# Shaping a minibinder for a Rhodospirillales cupin domain

Our target is an (S)-ureidoglycine aminohydrolase cupin domain-containing protein from Rhodospirillales: MIKRLVNAGGLPSADLEDWGKVAVPIGEPVAQLRGTSPTEKGKEPDFGIWECSPGKWQRQIKNAEFAHFVAGRCTFHAENGQVIDISAGDALYFPANSMGVWEIHETVRKTYILLP

Our starting binder has three helices and 74 residues: SEAERRQKLLERLRMEAEKLFEAVVAEAKEKMPPEEFERVMKEIRKLERAARADDAQLEEIYKQGRERLLRLMQ

Backbone model:
């Protein structure tokens, strides 16, 4: 079944599900997650819309991931020393087990798929 | 390497927290009203999904979930 992420960049934040505060924040503000995923677990890779409010937090990107940022501005500070500034319009590939710190400057939104 | 050791440590800590959490889930299922149990578990499983396999986040979710269930069984 072909599935759509309708109007991913234009959906109001209120139409996304509350996914809660990040579990390992660094200081204030504490980033908040919202999103939606039409994924059927066990049948297809996790894909959807992910939104994150301003804040710094530790992140392990355990599965390889392709993501296209459609809003906002952030920086990923990788443990290997790489510093990646991300703006709306950018797409990124994250290798499995990318470790680092998200620094969210303006609420970001991305469409994503986790790769096996 | 140091990165590999750290990743293994995080995985071990998450697995330990998960094990303790699941034991309490089994107890809570027997002791809590079914509607309350199902409601609380839906909330915890949503957080678990949003963590997207991040071991440190999952560890914290399992610790907090376990504490929540223990309080509700008092």
């Amino acid at each position: 079944m072909i599935k759509r992420l309708v109007n991913a960049g234009g959906l109001p934040s209120a139409d996304l599900e509350d996914w809660g505060k990040v579990a390992v924040p660094i200081g204030e503000p504490v980033a908040q997650l919202r999103g939606t995923s039409p994924t059927e677990k066990g049948k297809e890779p996790d894909f959807g819309i992910w939104e994150c409010s301003p804040g710094k937090w530790q992140r392990q990107i355990k599965n390889a991931e392709f993501a296209h940022f459609v809003a906002g501005r952030c920086t990923f500070h990788a443990e290997n020393g790489q510093v990646i500034d991300i703006s709306a319009g950018d797409a990124l590939y994250f290798p499995a087990n990318s470790m680092g710190v998200w620094e969210i400057h303006e609420t970001v939104r991305k469409t994503y798929i986790l790769l096996p | 390497s140091e990165a590999e050791r750290r990743q293994k440590l995080l995985e071990r800590l998450r697995m330990e927290a998960e094990k303790l959490f699941e034991a309490v889930v089994a107890e809570a299922k027997e002791k809590m009203p079914p509607e309350e149990f199902e409601r609380v578990m839906k909330e915890i499983r949503k957080l678990e999904r949003a963590a997207r396999a991040d071991d440190a986040q999952l560890e914290e979710i399992y610790k907090q979930g376990r504490e929540r269930l223990l309080r509700l069984m008092q």

The site spans strands and loops of the target, mixing charged residues, including R59, K62, E65 and E79, with nonpolar surface at W19, A23 and W57. The binder meets it with its first helix and the region around loop 52–54.

Every structure and binding outcome we discuss is computed rather than measured. Each mutant is made from the best binder so far, which we call the working design.

## D to V at position 54

Predicted affinity for this mutant goes down. In the binder's loop, D54 forms a salt bridge with target R59 and a hydrogen bond to the backbone of target Q60. Valine's side chain can do neither, which probably explains why no reliable pose emerges. We keep D54.

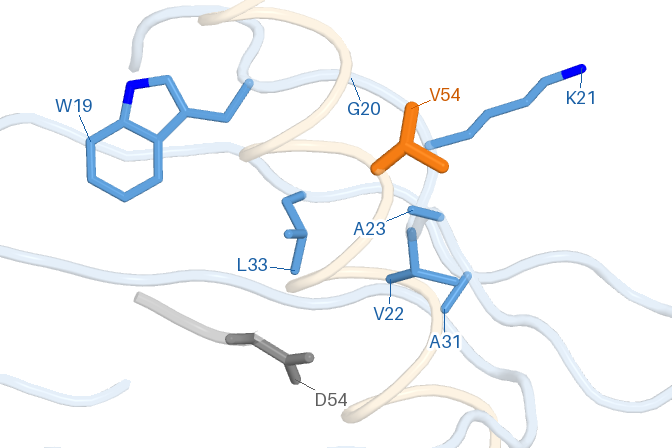
D to V at position 54, overlaid on the earlier pose near target W19, A23 and L33, with the old side chain gray, the new orange and target residues blue. These views use one predicted model apiece and draw its polar contacts as dashes; some don't hold up in repeat predictions, and the text doesn't count them.

## R to Y at positions 6 and 52

This mutant should bind less tightly than the working design. Binder R6, on the first helix, pairs with target E79, while binder R52 pairs with target E65 and rests against target Y112. Tyrosines remove both positive charges, and either loss could matter.

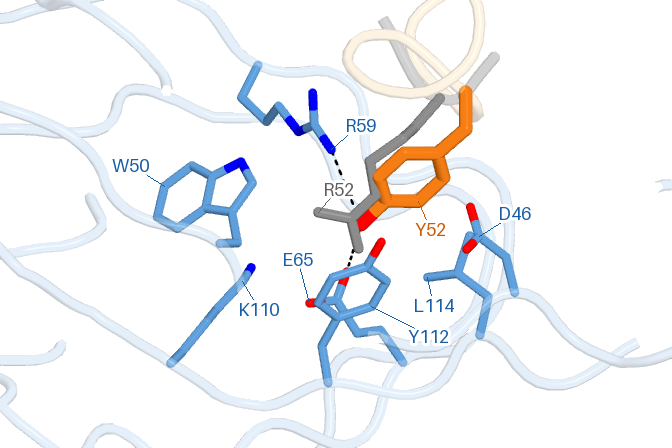
R to Y at position 52, with target R59, E65 and Y112.

## Q to R at position 7, I to L at 44, R to E at 52

Compared with the working design, these mutations produce looser predicted binding. Originally, binder Q7 touches target N97, and binder I44 has no lasting contact. Glutamate at 52 might repel target E65, but the placement is uncertain and the three effects are entangled.

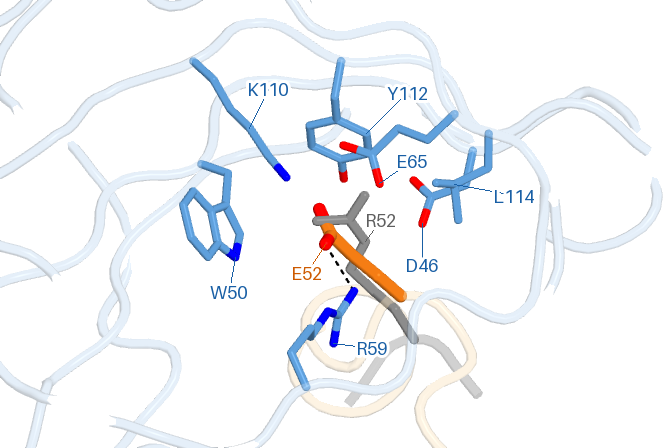
R to E at position 52, with target D46, E65 and K110.

## R to N at position 6

Note that this mutant is predicted to bind less tightly than the working design. Asparagine is short and neutral, so the likely cost is the salt bridge to target E79.

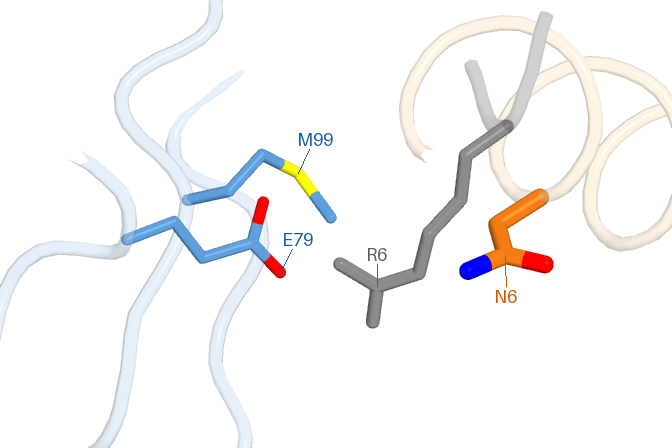
R to N at position 6, with target E79 and M99.

## A to P at position 50, R to D at 52, D to Q at 55

This combination is worth a look, because it impairs modelled binding. Binder A50 lies against target W19, and binder D55 pairs with target K62. Proline may distort the second helix, while the other mutations disrupt charge pairs. Without a dependable pose, these remain possibilities.

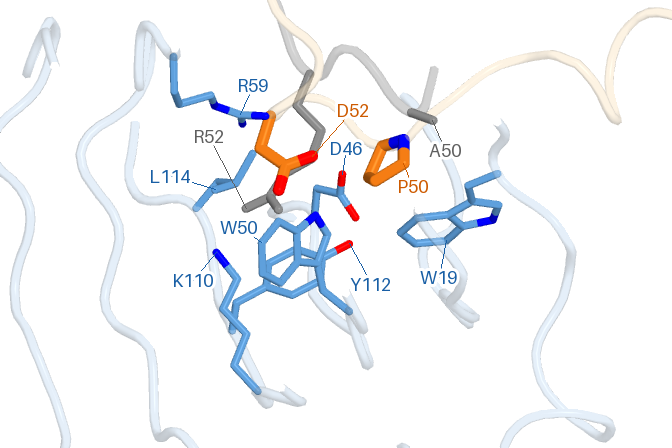
R to D at position 52 and A to P at 50, with target W19, D46 and R59.

## A to D at position 51

The prediction places this mutant below the working design. Binder A51 ends the second helix and hydrogen-bonds to target R59 through its backbone. Aspartate could keep that bond, so the contacts leave the loss unexplained.

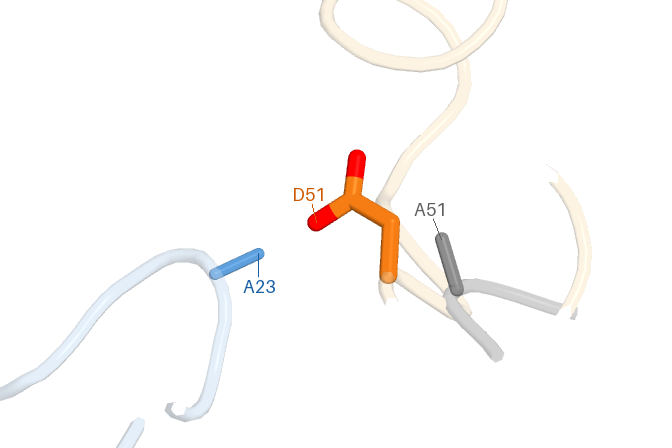
A to D at position 51, with target A23.

## R to Y at position 52, D to S at 54, Q to I at 57

Predicted affinity falls. The loop gives up the charges that pair with target E65 and R59, a plausible cause. However, binder Q57, which lies against target A23 and W57, changes too.

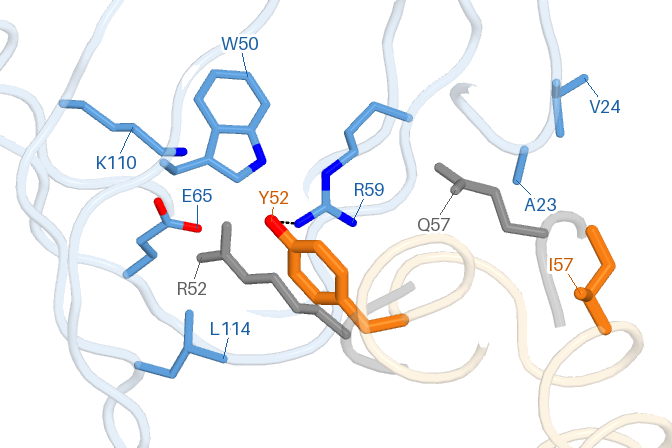
R to Y at position 52 and Q to I at 57, with target A23, R59 and E65.

## Q to R at position 7, R to L at 49, R to W at 52

We expect weaker binding than with the working design. Binder R49 only grazes target S37 and T39, so the lost salt bridge at 52 seems the likelier culprit, though this mutant cannot isolate it.

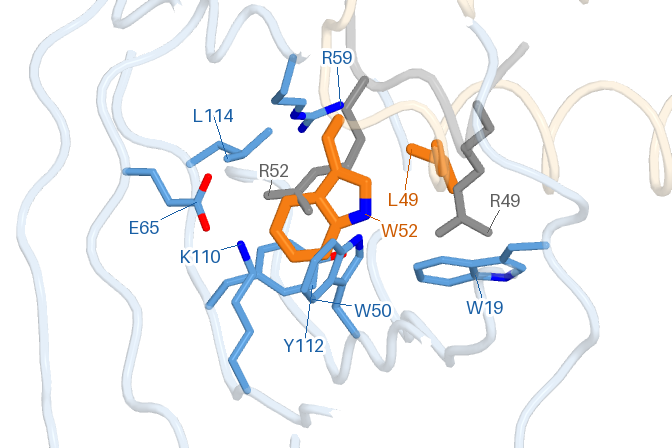
R to W at position 52 and R to L at 49, with target W19, E65 and Y112.

## A to E at position 51, A to W at 56, Q to Y at 57

Together, these produce looser computed binding. Binder A56, on the third helix, just brushes target V24. Two large neighboring rings may crowd that surface, or the acid at 51 may be unwelcome, as aspartate appears to be.

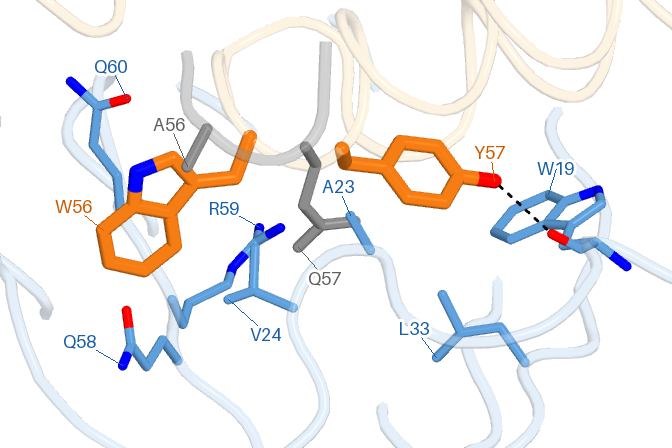
Q to Y at position 57 and A to W at 56, with target A23, V24 and Q60.

## R to W at position 52

On its own, this mutation is predicted to weaken binding. Tryptophan could in principle pack against target Y112, but cannot replace arginine's attraction to nearby acids, which may be what matters. Our working design is still the starting sequence.

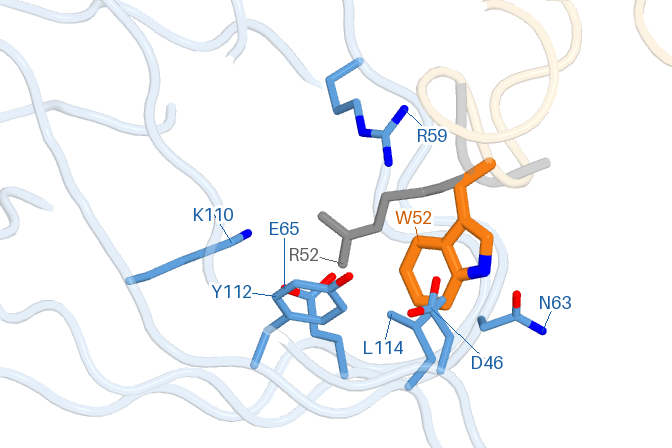
R to W at position 52, overlaid on the earlier pose, with target D46, E65 and Y112.

## L to Q at position 47, A to D at 53, E to V at 60

This combination is worth a look, because it improves modelled binding. Binder D53 keeps alanine's contact with target K62 and adds hydrogen bonds to target N63, including its backbone. Binder Q47, like the leucine, only skims target W19. Binder V60 lightly touches target A23 and V24, where glutamate packs against A23.

Elsewhere, binder E11 and K46 gain salt bridges to target K62 and D18, respectively. The aspartate is a tempting explanation, but the credit belongs to the set, and we carry all three forward.

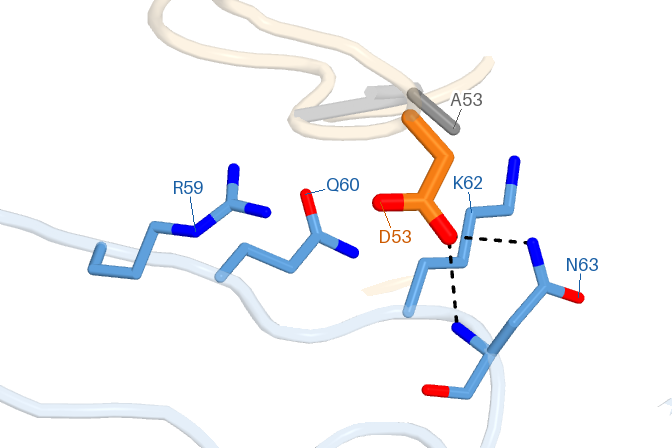
A to D at position 53, with target R59, K62 and N63.

## Q to Y at position 7

The prediction puts this mutant about level with the working design. Glutamine touches and hydrogen-bonds to target N97, while tyrosine bonds to that residue's backbone and also reaches target M99. The extra packing brings no clear benefit, so Q7 stays.

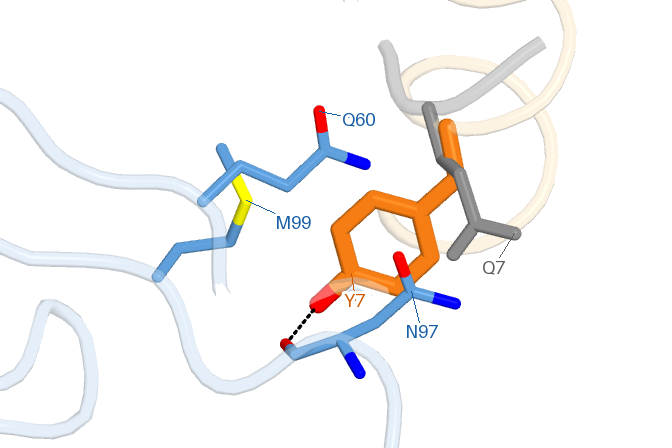
Q to Y at position 7, with target Q60, N97 and M99.

## A to G at position 50

Predicted affinity goes up sharply. Alanine sits against target W19, whereas glycine hardly touches it. Binder R49 now packs against that ring, binder Q47 bonds to the backbone of target K21, and binder L10 meets target Q60, although binder D53 loses its packing with target K62.

Glycine usually destabilizes a helix, but removing the methyl group here may let the neighbors settle onto the target. We adopt G50.

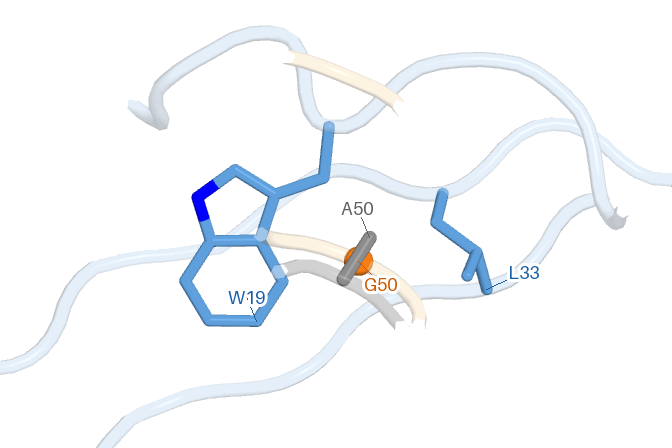
A to G at position 50, with target W19 and L33.

## K to Y at position 46, D to S at 53, I to A at 61

This mutant should bind less tightly than the working design. Binder Y46 touches target E17, giving up lysine's salt bridge to target D18 and contact with W19. Binder S53 still bonds to target N63 but loses aspartate's pairing with target R59. Binder A61 no longer reaches target A23. New contacts elsewhere apparently fail to compensate, and we keep none of these mutations.

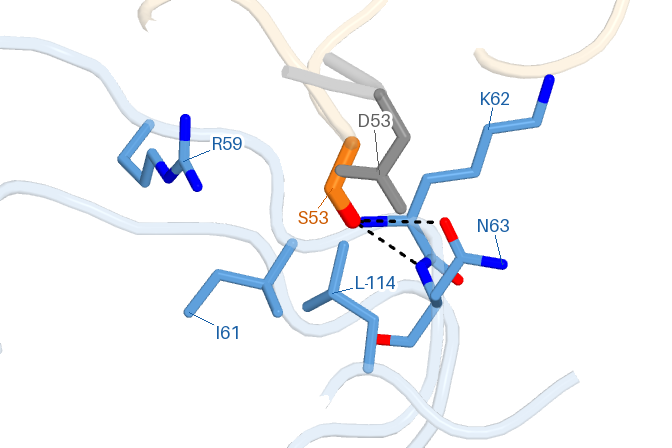
D to S at position 53, with target R59, K62 and N63.

## A to L at position 56

Compared with the working design, leucine produces tighter predicted binding. Both residues use their backbone to hydrogen-bond to target Q60, so the contacts do not explain the gain. L56 joins the working design.

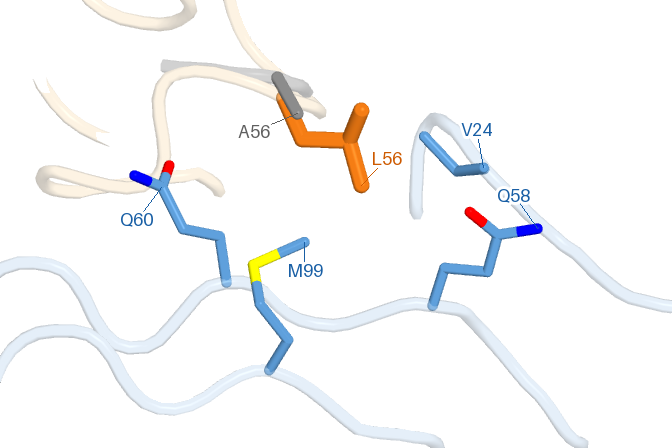
A to L at position 56, with target V24, Q58 and Q60.

## Q to F at position 7, A to S at 51

Note that this mutant is predicted to bind more tightly than the working design. Binder F7 lies against target N97 and M99, giving up glutamine's hydrogen bond. Binder S51 grazes target L33, where alanine by now has no steady contact.

Nearby, binder R49 switches its salt bridge from target D46 to E17. Binder R52 meets target W19, leaving both its partner E65 and the repulsive R59 on the target. Since tyrosine at 7 packs similarly without a gain, we cannot simply credit the ring. We keep both mutations.

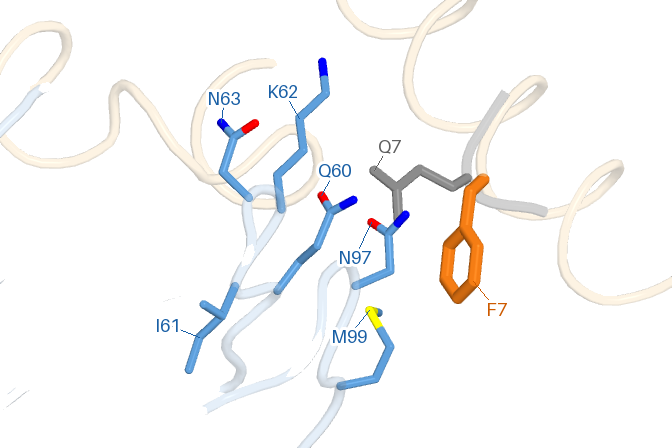
Q to F at position 7, with target K62, N97 and M99.

## Q to D at position 47, L to N at 56, Q to I at 57

This combination is worth a look, because it severely impairs modelled binding. Binder Q57 hydrogen-bonds to the target backbone at A23, V24 and Q58, which isoleucine's side chain cannot do. Aspartate at 47 may lose the bond to target K21, and asparagine replaces the favorable L56. No trustworthy pose remains to separate these effects, and the working design stands.

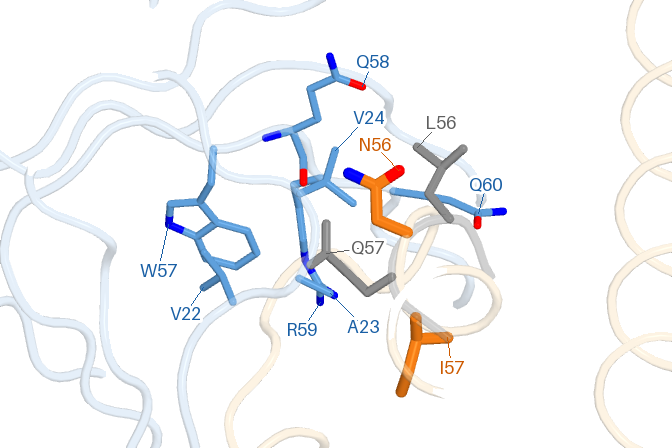
Q to I at position 57 and L to N at 56, overlaid on the earlier pose, with target A23, V24 and Q58.

## The final design and what this target wants

The best design, predicted to bind far more tightly than the start, carries F7, Q47, G50, S51, D53, L56 and V60: SEAERRFKLLERLRMEAEKLFEAVVAEAKEKMPPEEFERVMKEIRKQERGSRDDDLQLEVIYKQGRERLLRLMQ

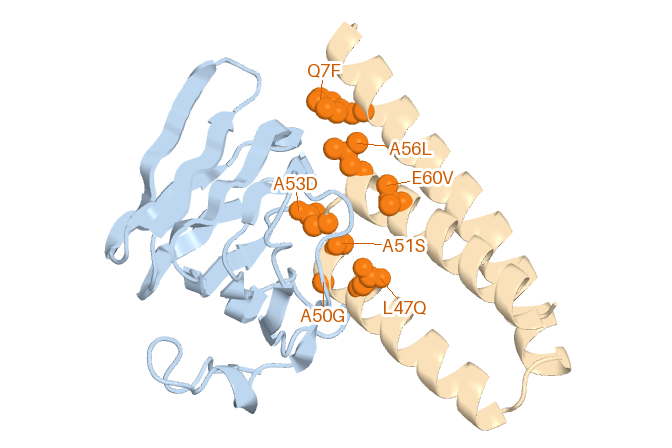
The final complex, with the target pale blue, the binder pale orange and side chains that differ from the start as orange spheres.

The predictions favor an acidic center, with binder D53, D54 and D55 engaging target R59, K62 and the nearby backbone. Around it they favor positive side chains: binder R6, K46, R49 and R52 pair with target E79, D18, E17 and D46, respectively.

They also favor glycine at binder position 50, beside target W19, and leucine at 56, each supported by a single mutation. Less directly, they support binder glutamines at 47 and 57 for bonding to the target backbone, binder F7 against target M99, and nonpolar binder residues at 60 and 61 over target A23.

In the binder, they argue against giving up the charges at 6, 52 and 54, or placing an acid at 51. Proline at 50 and replacements for Q57 also look risky, though we see those only in combination.